The starting design is a 64-residue minibinder that lays two helices and the loop between them against a largely helical surface of RbcX, a RuBisCO chaperone from cyanobacteria. All structures and outcomes here are computed predictions, and none has been tested by experiment.

Target sequence: MDIKKVAKDTTKVLTSYLTYQAVIIITNQLTETNPGLAIWLSDFSSQGKIQDGEAYLEELLQENQELAFRVMTVRDHLAEEVAGYLPEMVRQGIQQGNMAHRRQYLERMTQLTTSETNPPD

Starting binder sequence: MLDELFEMAQSILKQLKNSPGVSPAMKQFLIEQAKEIRDWFKEHAPGSPYLKKIEKELKEVLSQ

The two are predicted to dock like this:
């Protein structure tokens, strides 16, 4: 296996770990303030999506944008708090991943507002 | 490149040792990736001192 592939896979694993930790933090907070939403988020998160944090966020963004942005914010803070345990590539990957998700969301919203003619190809 | 991959292995192993509240599923996910890095060193850089360090720490994690 190529060393770049192993490093990429490892970055994905660590990113997914931090994303999951962020979800745990948010779920615990919601248990006190909005228990129904805490249950929903816990169930949504348990559907076998834990191994791919970026796919998880993409799907969550479609279901509940506020929670998705909250997860992105919390995982960014976690990456900064554990910077001594975290390779810079993973920390920057979190920032780049958050920016990519936000960009994709904005592009989707722009297409919805400019649906006059959808240029094809 | 070897240094970066070792740093990643160290990060995983430190998360396994120091993280409260890690679910069994996420713990196994981290362990499997640490084993993947170990196996990469065994195949491509077996003389590296990084391999011994990874093996020692992984044994500690697996033995709890």
């Amino acid at each position: 296996m190529d060393i770049k592939k192993v490093a990429k896979d490892t970055t994905k694993v660590l990113t997914s770990y931090l994303t999951y930790q962020a979800v745990i933090i948010i779920t615990n907070q919601l248990t006190e303030t909005n228990p129904g939403l805490a249950i929903w988020l816990s169930d949504f998160s348990s559907q076998g999506k834990i191994q791919d944090g970026e796919a998880y966020l993409e799907e969550l963004l479609q279901e509940n944008q506020e929670l998705a942005f909250r997860v992105m914010t919390v995982r960014d803070h976690l990456a900064e708090e554990v910077a001594g345990y975290l390779p810079e590539m993973v920390r920057q990957g979190i920032q780049q991943g958050n920016m990519a998700h936000r960009r994709q969301y904005l592009e989707r919203m722009t297409q919805l507002t400019t649906s006059e003619t959808n240029p094809p190809d | 490149m070897l240094d970066e991959l070792f740093e990643m292995a160290q990060s995983i192993l430190k998360q396994l040792k120091n993280s409260p509240g890690v679910s069994p599923a996420m713990k196994q996910f981290l362990i499997e990736q640490a084993k993947e890095i170990r196996d990469w060193f065994k195949e491509h850089a077996p003389g590296s001192p990084y391999l011994k360090k990874i093996e020692k720490e992984l044994k500690e994690v697996l033995s709890q």

In the binder's first helix, L5, M8 and I12 cover a mostly nonpolar strip that includes target I3, V6, A7, L14 and P87. Binder Q15 and S19 hydrogen-bond to target Y17. In the second helix, M26 nestles against target Y17, Y20 and I50, Q33 hydrogen-bonds to target T10, and W40 rests on target I3 and V6. Each variant is compared with its parent, the best design so far.

## Variant 1: M26Y

Does M26Y favour binding or disfavour it? It is predicted to disfavour it. In the parent, M26 fits among target Y17, Y20 and I50, whereas the variant cannot be placed reliably on the target. A flexible methionine may follow the contours of this site in a way that a rigid ring cannot.

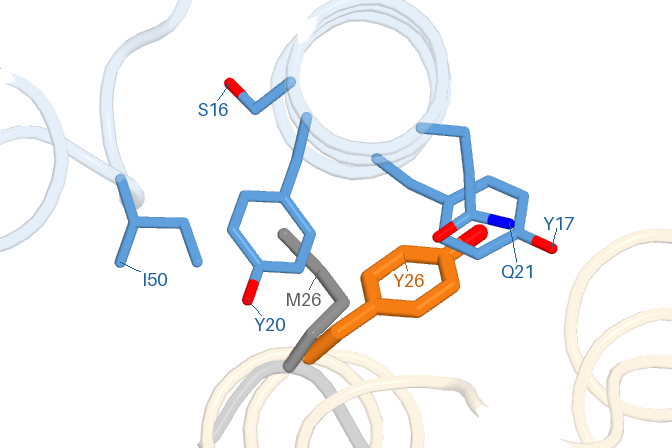
M26Y laid onto the parent's pose, with the old side chain gray, the new one orange, and target residues, including Y17, Y20 and I50, blue. The close-ups each come from a single predicted structure, whose polar contacts are dashed; the discussion ignores those that don't recur across predictions.

## Variant 2: E4Y

Is the E4Y variant a weaker or stronger partner for the target? Much weaker, according to the prediction. E4, early in the first helix, only grazes target M89, and the variant has no dependable bound structure. So slight a contact does not explain so large a loss.

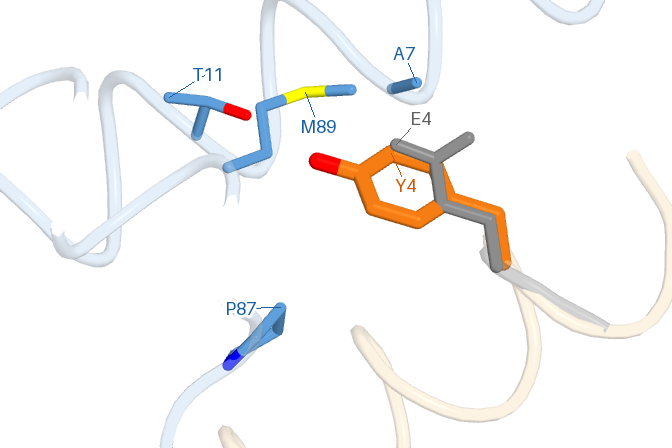
E4Y laid onto the parent's pose, near target P87 and M89.

## Variant 3: F29S

Can you tell whether F29S damages the interface? It is predicted to benefit binding instead. F29, in the second helix, leans on target V13 and Q51, while serine just brushes V13. Binder S23 loses a hydrogen bond to target Y20, but binder A25, M26 and L30 gain contacts with target Q51, S16 and V13, respectively. Removing the ring may let the helix settle closer. F29S is carried forward.

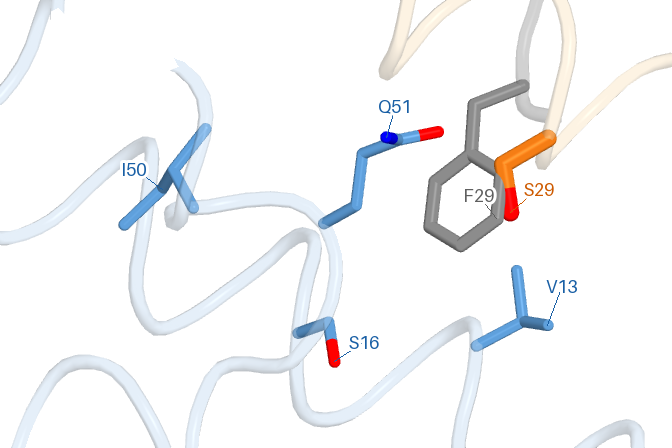
F29S with target V13, S16, I50 and Q51.

## Variant 4: S11F

Is the effect of S11F on affinity positive, negative, or null? Positive, as modelled. S11, in the first helix, touches target L14 and hydrogen-bonds to the backbone of target Y85. Phenylalanine gives up that bond but reaches target L14, Y17, Y85 and L86, and covering this hydrophobic patch probably more than repays the loss. Elsewhere, binder L5 gains target A7, while binder L30 leaves target V13. This variant becomes the parent.

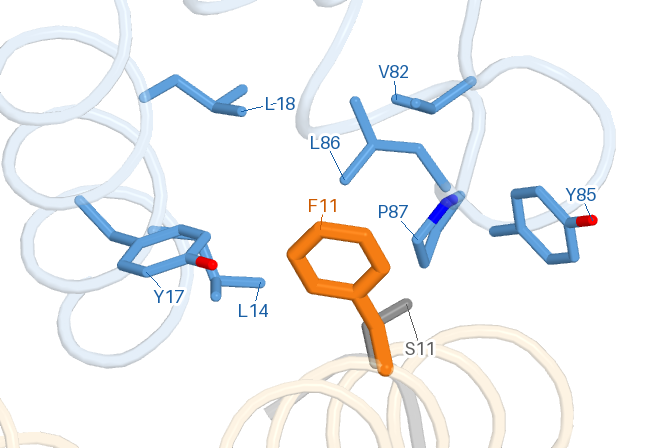
S11F with target L14, Y17, Y85 and L86.

## Variant 5: Q33W

Suppose Q33W is introduced. What happens to binding? It is expected to weaken. Both side chains lie against target D9, T10 and V13, but tryptophan lacks the hydrogen bond to T10. Binder L5 and I37 also lose touch with target A7 and T10, respectively. A bulky, mostly nonpolar ring seems ill suited to this partly polar spot.

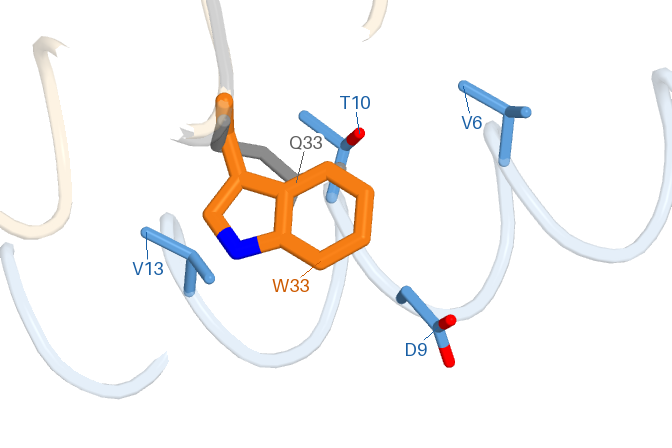
Q33W with target V6, D9, T10 and V13.

## Variant 6: I37V

Does I37V make this a weaker binder? No, a stronger one is predicted. I37, in the second helix, presses on target T10, while the shorter valine only skims target V6 and T10. Binder L2 now meets target I3, and binder E4 meets target P87 and M89, although binder F11 loses target Y85. Trimming this side chain may help the start of the first helix seat itself. I37V joins F29S and S11F in the parent.

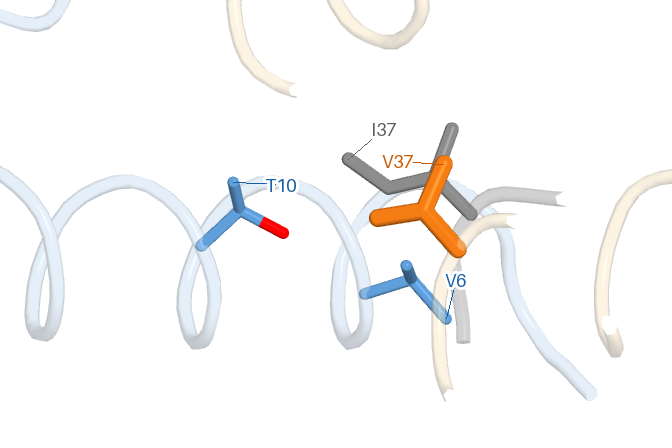
I37V with target V6 and T10.

## Variant 7: Q33E

Does Q33E favour binding or disfavour it? Neither, the prediction suggests. Glutamate keeps glutamine's contacts with target D9, T10 and V13 and its hydrogen bond to T10, adding a bond to that residue's backbone. Similar shape and polarity probably make it an even exchange, despite the negative charge on target D9. The parent keeps Q33.

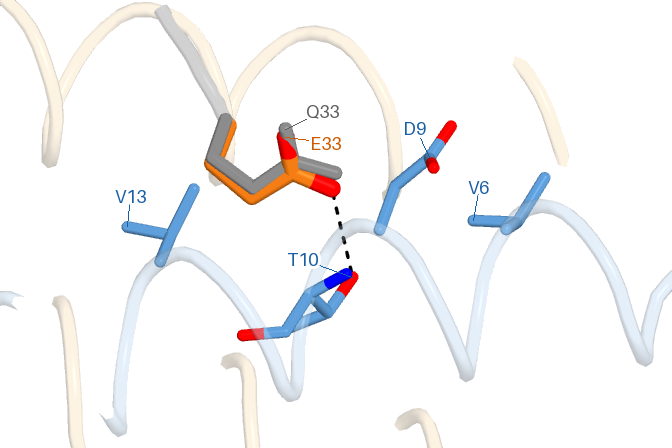
Q33E with target V6, D9, T10 and V13.

## Variant 8: S19D

Is the S19D variant a weaker or stronger partner? Apparently neither, as computed. S19, in the connecting loop, hydrogen-bonds to target Y17. Aspartate bonds to target Q21 as well, and binder F11 regains target Y85. An added polar contact may bring little because both partners must give up bonds to water. The replacement is not kept.

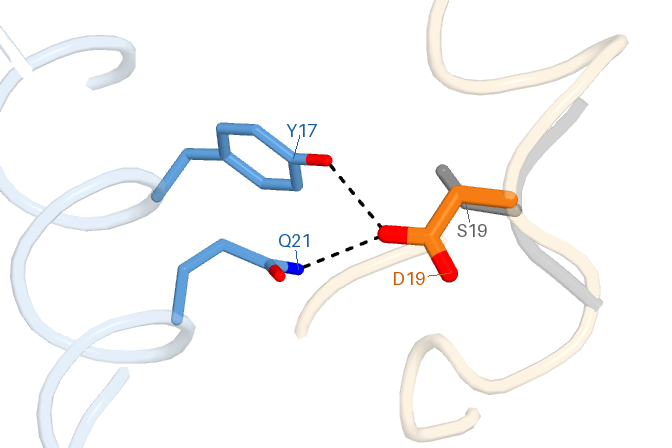
S19D with target Y17 and Q21.

## Variant 9: Q33L

Would you say that Q33L damages the interface? Yes, predicted binding suffers badly. No trustworthy bound arrangement emerges, so leucine's contacts are unknown. A plausible cost is putting a purely hydrophobic side chain where glutamine meets the polar target residues D9 and T10.

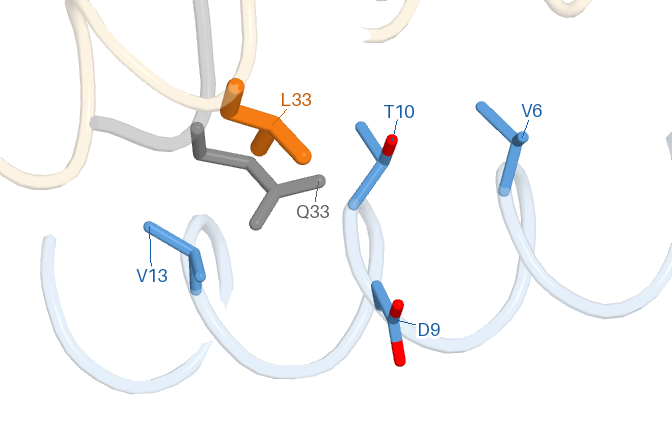
Q33L with target V6, D9, T10 and V13.

## Variant 10: M26R

Is the effect of M26R on affinity positive, negative, or null? Strongly negative, in the prediction. The parent's M26 sits among target S16, Y17, Y20 and I50, and the arginine variant finds no convincing placement. Burying a charge there is probably costly. Together with the tyrosine result, this suggests a site that prefers a slim, nonpolar side chain.

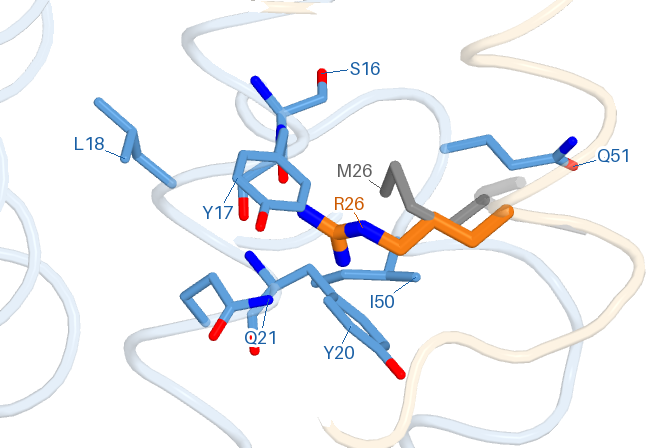
M26R laid onto the parent's pose, near target S16, Y17, Y20 and I50.

## Variant 11: F11R

Suppose the binder carries F11R. What becomes of its binding? It is predicted to weaken sharply. F11 contacts target L14, Y17, V82 and L86, whereas arginine hardly reaches Y17, and the binder sits differently on the target. The hydrophobic patch that welcomes phenylalanine seems unable to house a long, charged side chain.

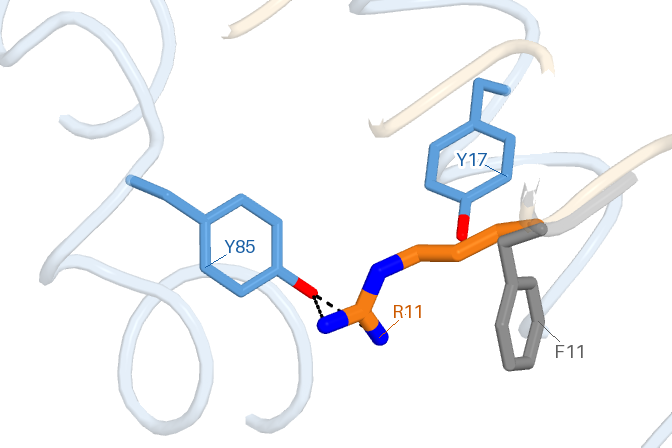
F11R with target Y17 and Y85, the parent laid onto the variant's pose.

## Variant 12: M8Y

Does M8Y make this a weaker binder? Yes, far weaker, as modelled. M8, in the first helix, is surrounded by target A7, T10, T11, L14, P87 and V90. Tyrosine hydrogen-bonds to target T11 but loses L14 and V90, and binder M1, L2 and E4 shed contacts too. The new bond apparently cannot make up for a poorer nonpolar fit.

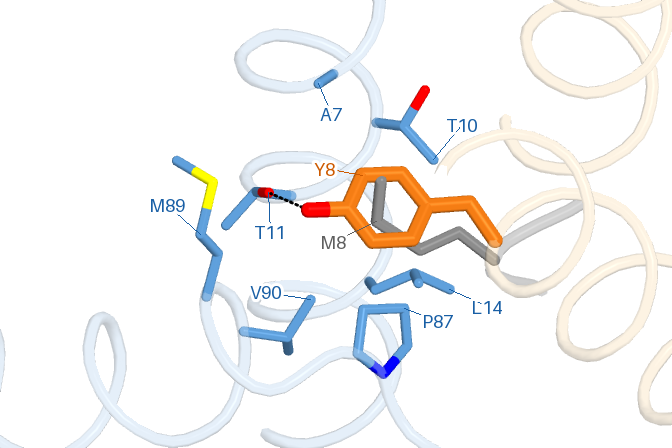
M8Y with target A7, T10, T11, L14, P87 and V90.

## Variant 13: A25V

Is binding favoured or disfavoured by A25V? Neither, to judge by the prediction. A25, early in the second helix, touches target Q51 and hydrogen-bonds to it through the binder's backbone. Valine keeps the contact without the bond, and its extra bulk finds no new partner. The parent keeps alanine.

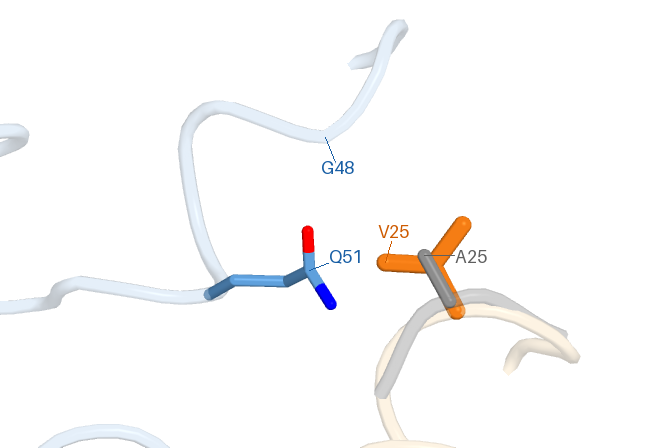
A25V with target G48 and Q51.

## Variant 14: Q33S

Does Q33S give the target a weaker or stronger partner? Apparently neither, in the modelled complex. Serine retains target V13 but loses D9 and T10, hydrogen bond included, and binder E36 comes near the like-charged target D9. The bond to T10 therefore looks dispensable. Since glutamate and serine are tolerated while tryptophan and leucine are not, polarity may be what matters. Q33 stays.

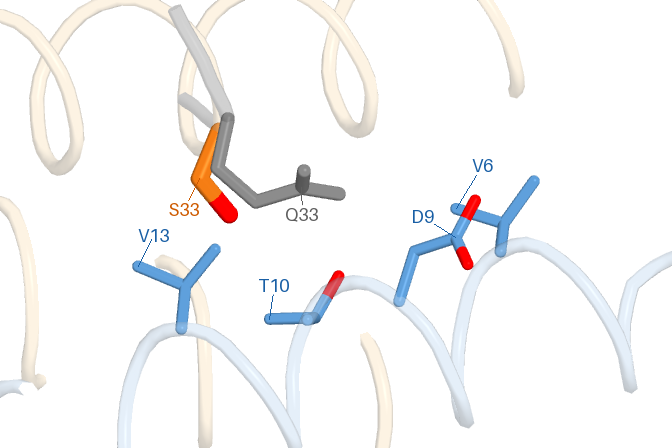
Q33S with target V6, D9, T10 and V13.

## Variant 15: M1T

Can you tell whether M1T harms the interface? Yes, binding is expected to suffer greatly. The binder's M1 spans target I3 and M89, while threonine scarcely meets I3. Binder E4 also loses target M89, and binder W40 loses the target's own M1. The long side chain may help hold this end of the interface together.

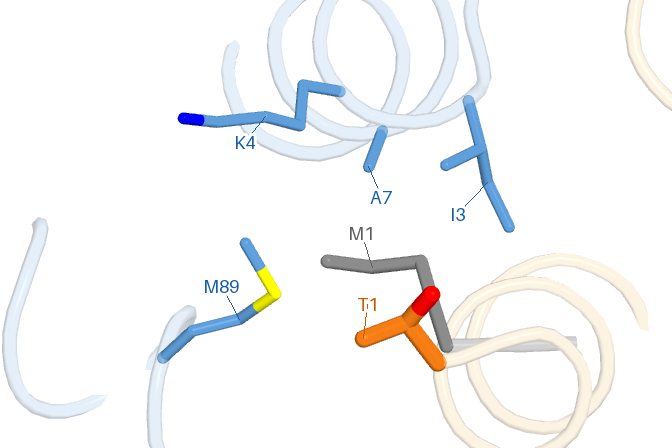
M1T with target I3, K4, A7 and M89.

## Variant 16: L30Y

Is the effect of L30Y on affinity positive, negative, or null? The computed effect is negative. L30, in the second helix, rests on target Y17. Tyrosine adds target V13, as does binder I12, but binder L2 loses target I3, and binder S23 loses its packing and backbone hydrogen bond with target Y20. The larger ring may buy local contact by shifting the binder elsewhere.

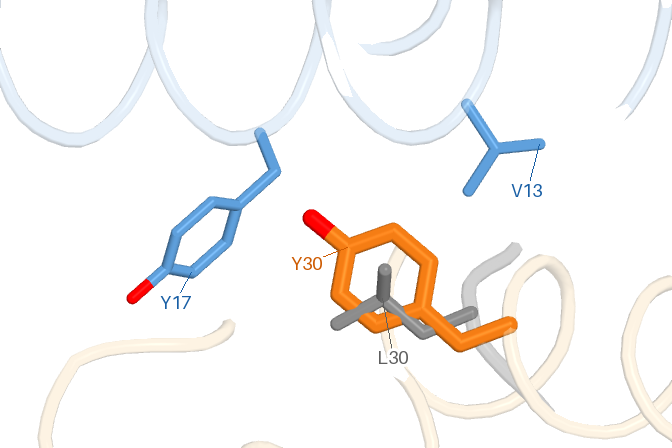
L30Y with target V13 and Y17.

## Variant 17: I12Y

Suppose I12Y is introduced. How does binding respond? It is predicted to fall steeply. I12, in the first helix, lies against target L14, and the variant's position on the target is uncertain. Tyrosine may be too large for the space, though there are no new contacts to confirm this.

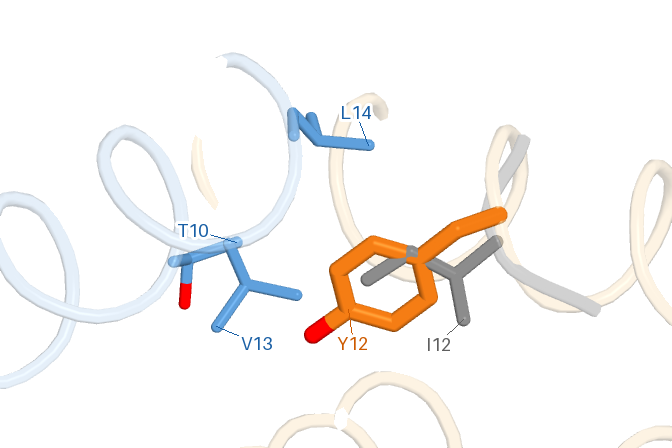
I12Y with target T10, V13 and L14.

## Variant 18: H44N

Does H44N weaken the binder's hold on the target? No, predicted binding is about the same. Histidine and asparagine, late in the second helix, both make only glancing contact with target M1, so the position seems peripheral. Binder A25 loses its packing against target Q51 at no evident cost. The replacement is not kept.

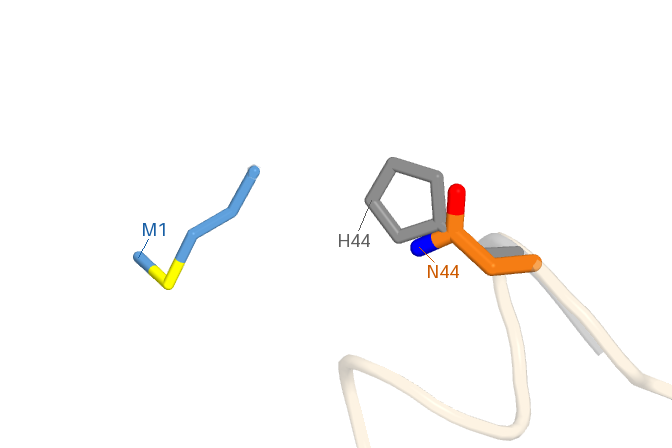
H44N with target M1.

## Variant 19: M8W

Does M8W favour binding or disfavour it? It is predicted to disfavour it heavily. The variant yields no reliable complex. As with tyrosine, a large ring probably cannot fit the space that methionine occupies among target A7, T10, T11, L14, P87 and V90.

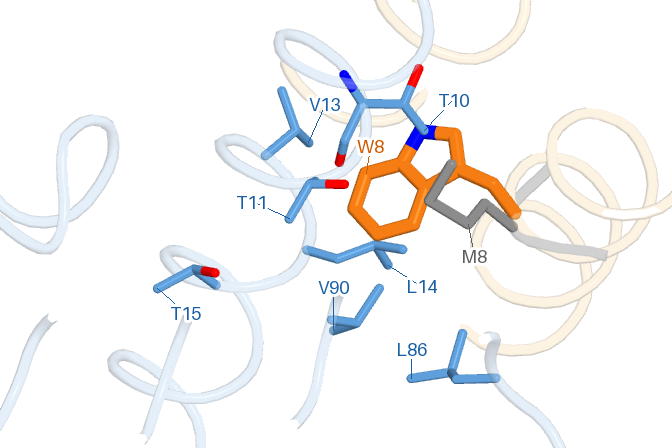
M8W laid onto the parent's pose, near target T10, T11, L14 and V90.

## What the target wants

The best design carries S11F, F29S and I37V. Its interface is modelled with confidence, and it is predicted to bind far better than the starting design.

Final binder sequence: MLDELFEMAQFILKQLKNSPGVSPAMKQSLIEQAKEVRDWFKEHAPGSPYLKKIEKELKEVLSQ

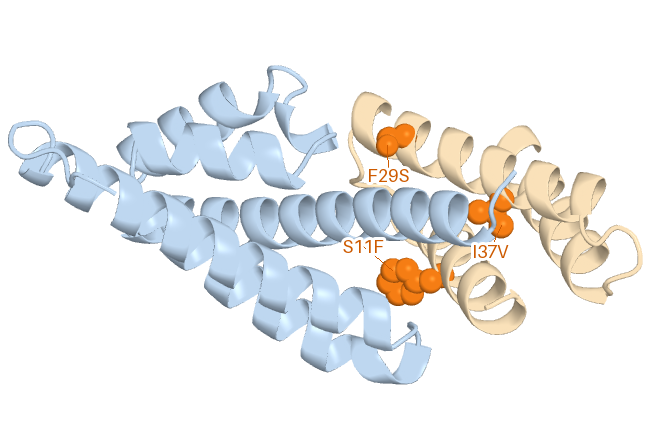
The final complex, with the target pale blue, the binder pale orange, and the side chains changed by S11F, F29S and I37V as orange spheres.

The predictions favour a closely fitted hydrophobic centre. On the binder, that means flexible methionines at 8 and 26, phenylalanine at 11 against target L14, Y17, V82 and L86, and aliphatic side chains at 12 and 30. At one end, methionine is preferred to threonine at binder position 1, and W40 covers target M1, I3 and V6. At the other, binder Q15, S19 and the loop backbone hydrogen-bond to target Y17 and Y20. Binder Q15 and W40 are never replaced, so their importance is inferred from contacts alone.

Along the binder's second helix, the predictions favour less bulk, with serine at 29 and valine at 37, and a polar residue at 33. The replacements tried at 19, 25 and 44 make little difference. The changes to avoid are arginine at 11 or 26, leucine or tryptophan at 33, tryptophan at 8, and tyrosine at 4, 8, 12, 26 or 30. Among these variants, added bulk improves predicted binding only at position 11, where a nonpolar ring finds a hydrophobic patch to cover.